Biochemist: The target is a bacterial carboxymuconolactone decarboxylase family protein: MNGNLSEIQAELIAIGAAVAAGCEPCLRTHVRQARAIGLTDAELRMAVAVARKVKETPARLILEAAERLLAQGTESPAPPSESGCCG

The starting minibinder is: SSIEELEKEIEKLFEEFMKLVATEDPKNEEKVIKTFEKALEKTFKLLEKVDKAEEKMSREELIKYTVLGVVILVNIVEAFETYLIIIAAKKAAS

Predicted complex (target, then binder):
Amino acid sequence: MNGNLSEIQAELIAIGAAVAAGCEPCLRTHVRQARAIGLTDAELRMAVAVARKVKETPARLILEAAERLLAQGTESPAPPSESGCCG
Amino acid sequence: SSIEELEKEIEKLFEEFMKLVATEDPKNEEKVIKTFEKALEKTFKLLEKVDKAEEKMSREELIKYTVLGVVILVNIVEAFETYLIIIAAKKAAS
């Protein structure tokens, strides 16, 4: 409806950018605006879940790097998790 | 479809790029730049295809691909900038 980018897509872009940039005031504003144009809470939760999944990739990678670096004085890369049976 | 293929390529490039910048190694700079440019190109192509296919897309696909593209874009730009700052600092400290 608004130019070449739908209002829905525009608000999804803004929400994604707010999550990615860590801007809570931006996120609050655009969640409110997205609701006003008819995005449902289920749709907004999906948008946030997608954003979270993407943001978790660099977090996981840096933590894996930390584990490798902290294990350099020992035998690595050992697969420690499968030896921890609690049976 | 080409959108699904682009998604998989972008996610692979994103992970590769994040691994490279996480090394904080100046020797990887050329590879970091090339991977950044490719990830950027593919992500913009995904967003362009989503925009062109908007009326034919399910609401769930529109949400998924639009948010995926934007969040990857912001993350790779921030990580690239951070990487450049870090390697500049390492060169100055040597």

Structural biologist: Every structure and binding outcome here is predicted by computation, not measured.

Biochemist: The first mutation is E to V at position 78, in the binder's third helix, where E78 grazes target A20 and A21. Would this mutant bind better or worse than the start?

Structural biologist: Worse, by prediction, so it is dropped. It finds no reliable placement on the target, which the loss of such faint contacts doesn't explain.

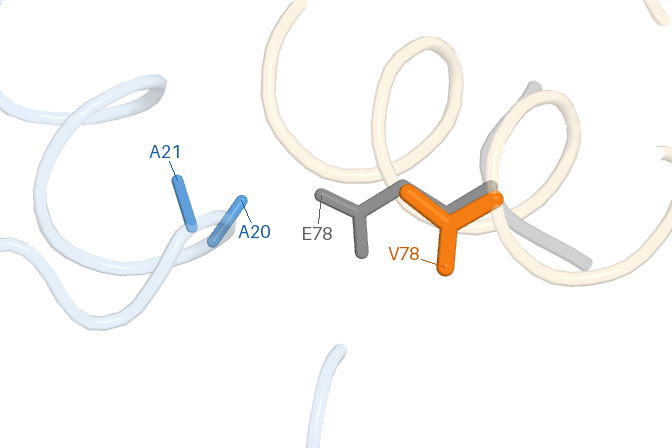
E to V at position 78 near target A20 and A21, with the old side chain gray, the new one orange and target residues blue. These views use one predicted model apiece and draw its polar contacts as dashes; only those that persist from model to model count as bonds in the text.

Biochemist: In the same helix, binder V70 rests against target I13, G16 and A17. Could V to A at position 70 tighten the hold?

Structural biologist: No, the predicted hold is looser, and the starting design stays. The docking becomes uncertain, perhaps because trimming this side chain alone leaves a gap.

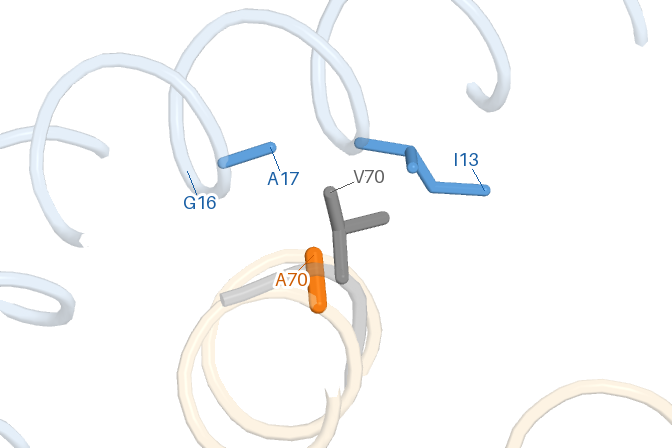
V to A at position 70, with target I13, G16 and A17.

Biochemist: Next come K to E at position 49, V to A at 70 and V to A at 71. Binder K49, in helix 2, has no steady target contact, while V71 meets target G16, A20, A51 and V54. Is this a gain-of-binding mutant?

Structural biologist: Yes, it gains predicted binding, and all three are kept. Binder A70 touches target I13 and G16, and A71 touches A51 and V54. Binder V74 adds target A21, though binder T66 loses its hydrogen bond to target Q9. Shortening both neighbors may let the helix settle against this glycine- and alanine-rich surface, but no single mutation can take the credit.

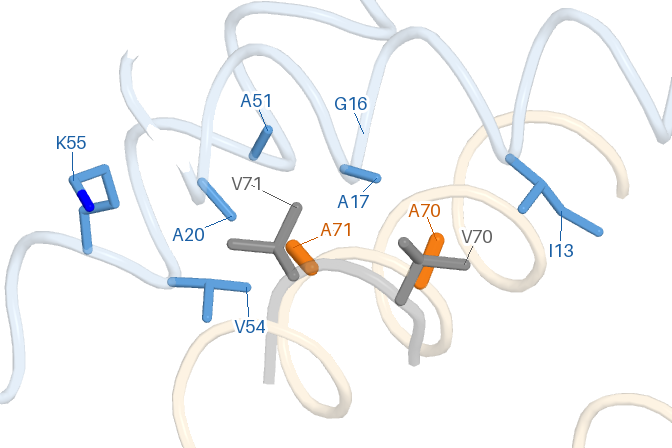
V to A at positions 70 and 71, with target I13, G16, A17, A20, A51 and V54.

Biochemist: Now K to E at position 64 and V to A at 74. Binder K64 brushes target V50, and V74 covers target A17, A20 and A21. Up, down or flat?

Structural biologist: Down, in the prediction, so neither stays. Binder E64 only skims target M46 and V50, and A74 retains just A17. Lost nonpolar coverage is a plausible cause, though the charge reversal may contribute.

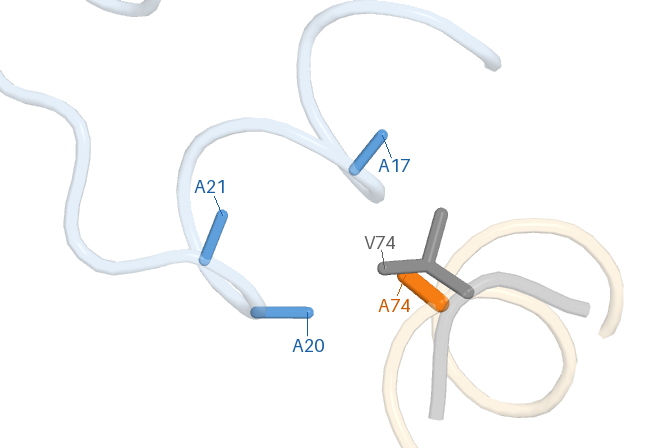
V to A at position 74, with target A17, A20 and A21.

Biochemist: Take D to E at position 51, A to N at 70 and I to M at 72. Binder D51 lightly contacts target G3, N4, L5 and Q9, A70 faces I13 and G16, and I72 meets V54. Is that neutral?

Structural biologist: No, it is predicted to be strongly detrimental and is discarded. No dependable complex emerges. Asparagine may be too polar for the snug site at 70, but it isn't tested alone.

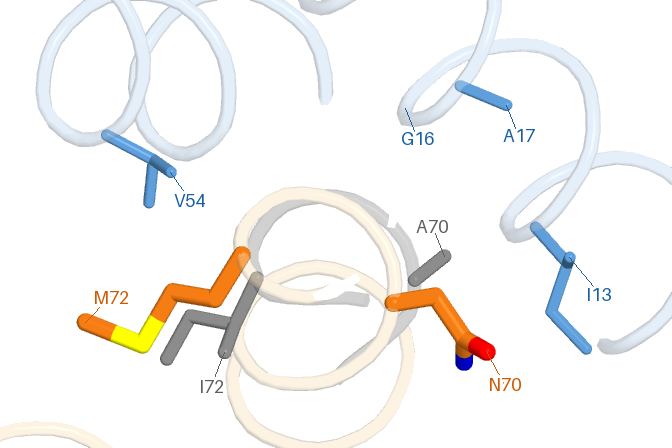
A to N at position 70 and I to M at 72, with target I13, G16, A17 and V54.

Biochemist: What about T to R at position 66, L to W at 68 and A to M at 71? Binder T66 lies against target Q9, L12 and I13, L68 grazes V50 and V54, and A71 meets A51 and V54. Better or worse than the best design so far?

Structural biologist: Far worse, as modelled, so none is kept. The binder has no clear placement. All three side chains grow, which probably crowds helix 3 off the target.

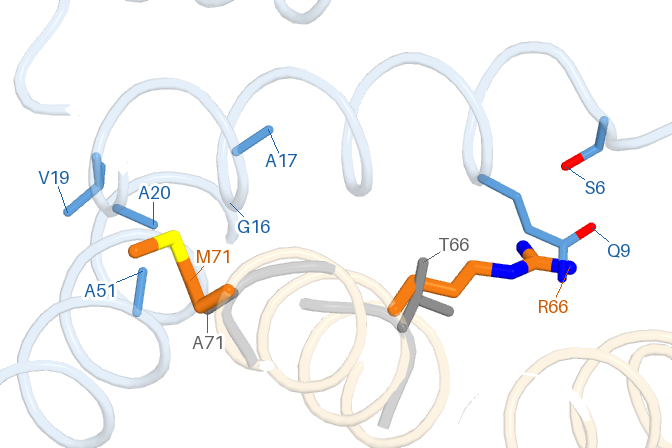
A to M at position 71 and T to R at 66, overlaid on the earlier design's pose, with target Q9, G16, A20 and A51.

Biochemist: Binder A70 and A71 still touch target I13, G16, A51 and V54. Could A to V at both positions tighten the hold?

Structural biologist: No, the expected hold is much looser, so the alanines stay. The valines regain their original contacts, but binder R59 loses its packing with target E43, and binder T66 with target Q9. Their bulk may prop the helix away. Since binder E49 remains, the alanine pair evidently matters.

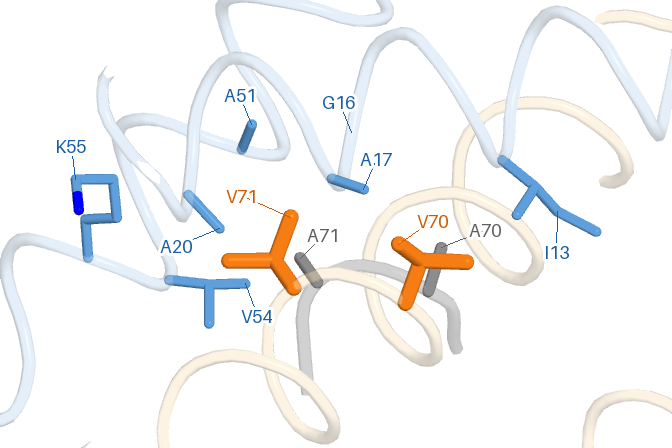
A to V at positions 70 and 71, with target I13, G16, A17, A20, A51 and V54.

Biochemist: Next are D to N at position 51 and K to Y at 64. Binder D51 only brushes the target's N-terminal region, and K64 brushes target V50. Does this mutant gain binding?

Structural biologist: Yes, a predicted gain, and both carry forward. Binder N51 contacts target L5 and hydrogen-bonds to Q9, while binder Y64 leans on target V50. An amide can both donate and accept hydrogen bonds, and a ring can cover a valine, so either could help.

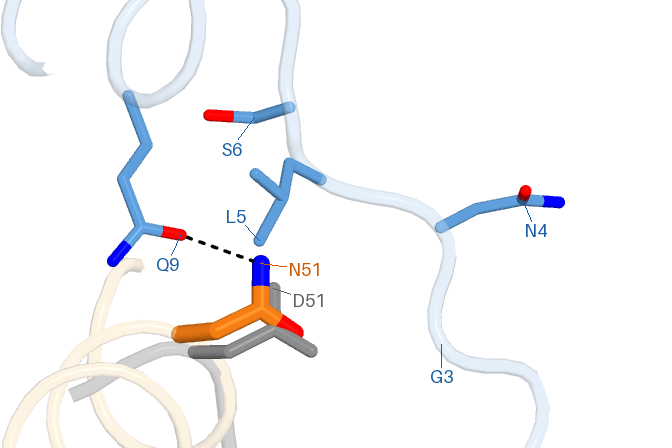
D to N at position 51, with target G3, N4, L5, S6 and Q9.

Biochemist: Then A to L at position 39, a site in binder helix 2 with no lasting target contact. Up, down or flat?

Structural biologist: Up, by prediction, and it is kept. Binder L39 makes no lasting contact either, and binder F14 loses target P58. The contacts don't explain the gain; leucine might firm up the binder's own fold.

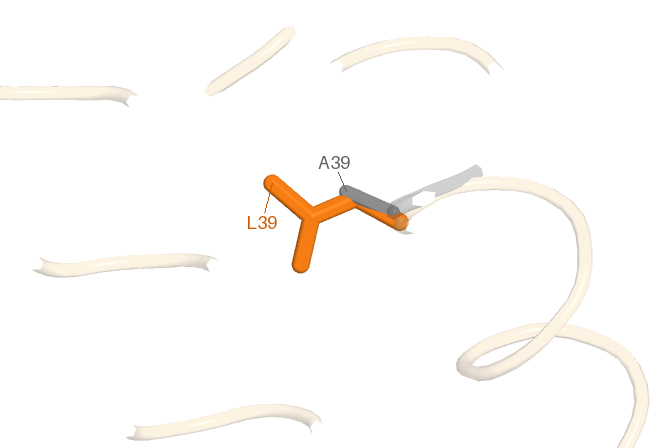
A to L at position 39, with no target residue near enough to draw.

Biochemist: Consider E to K at position 15, V to A at 67 and I to M at 72. Binder E15, in helix 1, forms a salt bridge with target R60 and touches L61. Binder V67 sits among target L12, A47, V50 and A51, and I72 meets V54. Neutral?

Structural biologist: No, the computed effect is severely detrimental, so all are dropped. The pose becomes unreliable. Lysine may repel target R60, and alanine may underfill the pocket at 67, but their effects can't be separated.

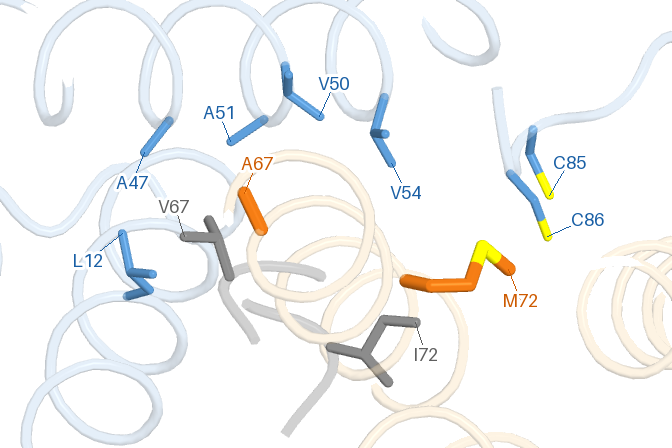
V to A at position 67 and I to M at 72, with target L12, A47, V50, A51 and V54.

Biochemist: Now F to I at position 14, E to D at 54 and R to L at 59. Binder F14 touches target V54 and T57, binder E54 touches target L5 and Q9, and binder R59 pairs with target E43. Better or worse?

Structural biologist: Predicted binding is far worse, and none stays. No trustworthy docking remains. Leucine cannot form the salt bridge and the other replacements have less reach, so any could be responsible.

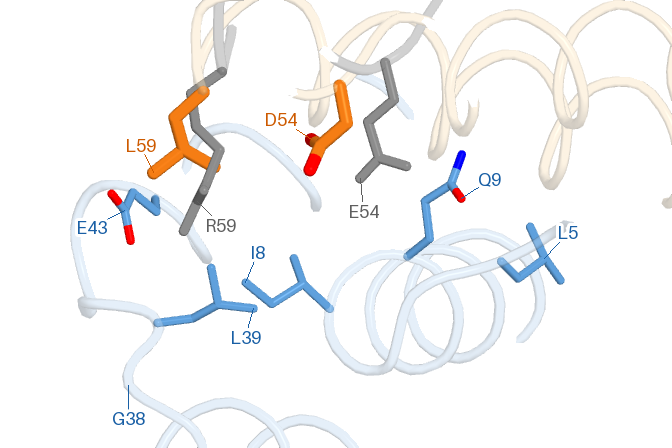
R to L at position 59 and E to D at 54, with target L5, Q9 and E43.

Biochemist: Could V to I at position 67 with A to G at 71 tighten the hold? Binder V67 occupies the pocket by target L12 and V50, and A71 meets target A51 and V54.

Structural biologist: No, the modelled hold is far looser, so both are rejected. The binder's position is unresolved. Isoleucine may overfill the pocket, while glycine removes a methyl contact and tends to destabilize helices.

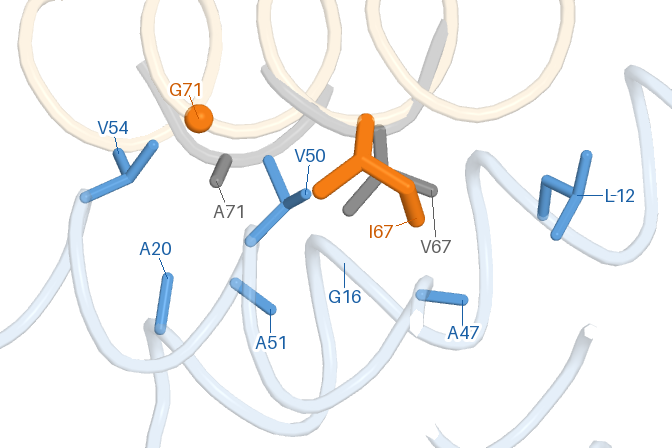
V to I at position 67 and A to G at 71, with target L12, A47, V50, A51 and V54.

Biochemist: Binder M18, in helix 1, rests on target P58. Is M to W at position 18 a gain-of-binding mutation?

Structural biologist: No, it loses a great deal of predicted binding and is set aside. Binder W18 reaches both target P58 and L61, so the contacts don't account for the loss.

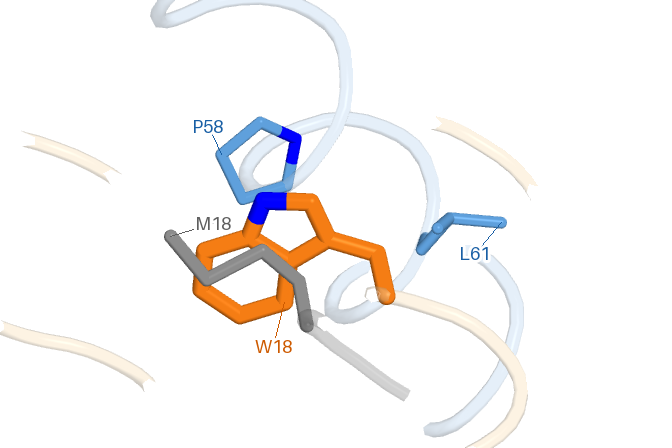
M to W at position 18, with target P58 and L61.

Biochemist: Now M to W at position 18 comes with T to I at 35 and T to E at 82. Binder M18 touches target P58, while neither threonine, in helices 2 and 3, steadily contacts the target. Up, down or flat?

Structural biologist: The prediction is up, and all three are kept. Binder W18 touches only target P58, and I35 and E82 make no steady target contact. Since tryptophan alone fares badly, one or both companions matter, perhaps by adjusting the helical bundle.

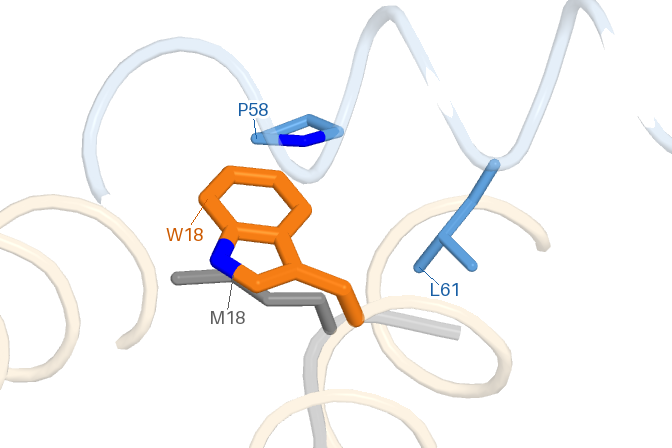
M to W at position 18, with target P58 and L61.

Biochemist: Next, F to H at position 14, N to D at 51 and I to P at 76. Binder F14 touches target V54 and T57, N51 hydrogen-bonds to target Q9, and I76 has no stable target contact. Neutral?

Structural biologist: Yes, about neutral by prediction, so the best design so far stands. Binder H14 keeps the phenylalanine's contacts, D51 only grazes target Q9, and P76 stays off the target. Binder E54 loses a hydrogen bond to the target S6 backbone, and E55 loses target L5. New contacts from binder L62, A70 and N75, to target Q9, G16 and V54 respectively, may compensate.

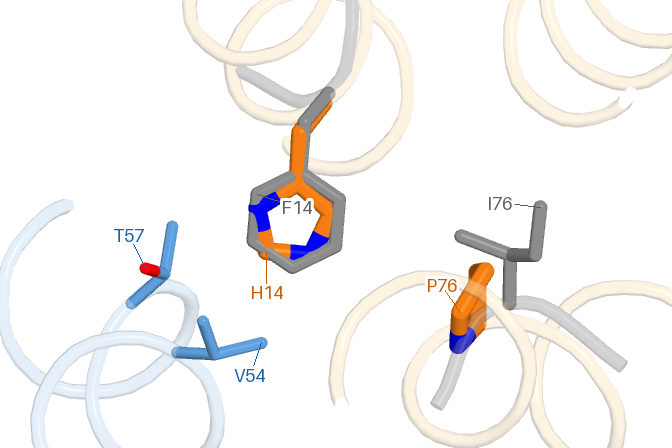
F to H at position 14 and I to P at 76, with target V54 and T57.

Biochemist: And F to H at position 14, T to V at 66 and V to I at 67? Binder F14 meets target V54 and T57, T66 meets Q9, L12 and I13, and V67 fills its pocket. Better or worse?

Structural biologist: Far worse, as predicted, so none is kept. Binder H14 loses target V54, and V66 loses target Q9. Binder I67 spreads to target I15 and G16, yet may be too bulky. Histidine is tolerated in the previous mutant, which casts suspicion on 66 and 67.

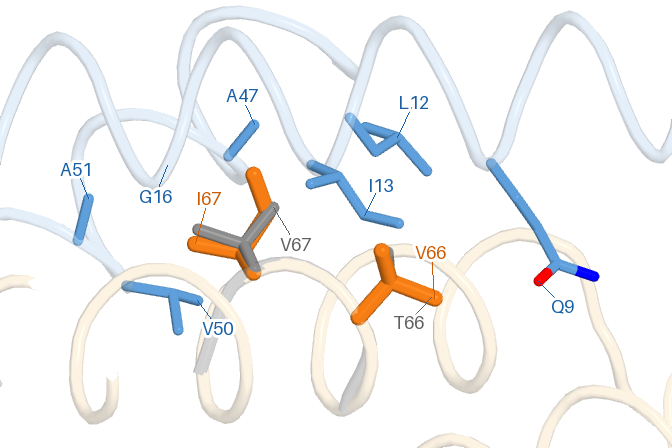
V to I at position 67 and T to V at 66, with target Q9, L12, I13, G16, A47, V50 and A51.

Biochemist: Which design is best overall?

Structural biologist: The mutant that adds W18, I35 and E82, while retaining L39, E49, N51, Y64, A70 and A71. It is predicted to bind far better than the start, with a confident interface: SSIEELEKEIEKLFEEFWKLVATEDPKNEEKVIKIFEKLLEKTFKLLEEVNKAEEKMSREELIYYTVLGAAILVNIVEAFEEYLIIIAAKKAAS

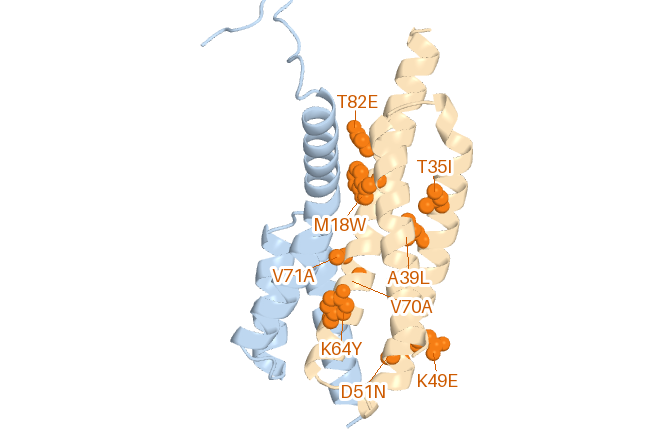
The whole final complex, with the target pale blue, the binder pale orange and side chains that differ from the start as orange spheres.

Biochemist: So what does this target want from a binder?

Structural biologist: The predictions favor a close-fitting, largely nonpolar helix 3. Binder I63 and V67 cover the patch around target L12 and A47, beside T66 at target Q9 and I13. Alanines paired at binder 70 and 71 suit the center, with V74 over target A17, A20 and A21. Binder Y64 covers target V50, while F14 and I72 meet target V54.

Around the edge, the favored design pairs binder E15 with target R60 and binder R59 with target E43. Hydrogen bonds from binder N51 and E54 to target Q9 and S6 appear more negotiable.

The predictions discourage bulk at binder 66 and 71, resizing 67, shrinking 74 and giving up the salt bridges, although that evidence comes from combined mutations. Alanine at 70 and tryptophan at 18 are favored only with their companion mutations, and extra contacts alone are no guarantee of better predicted binding.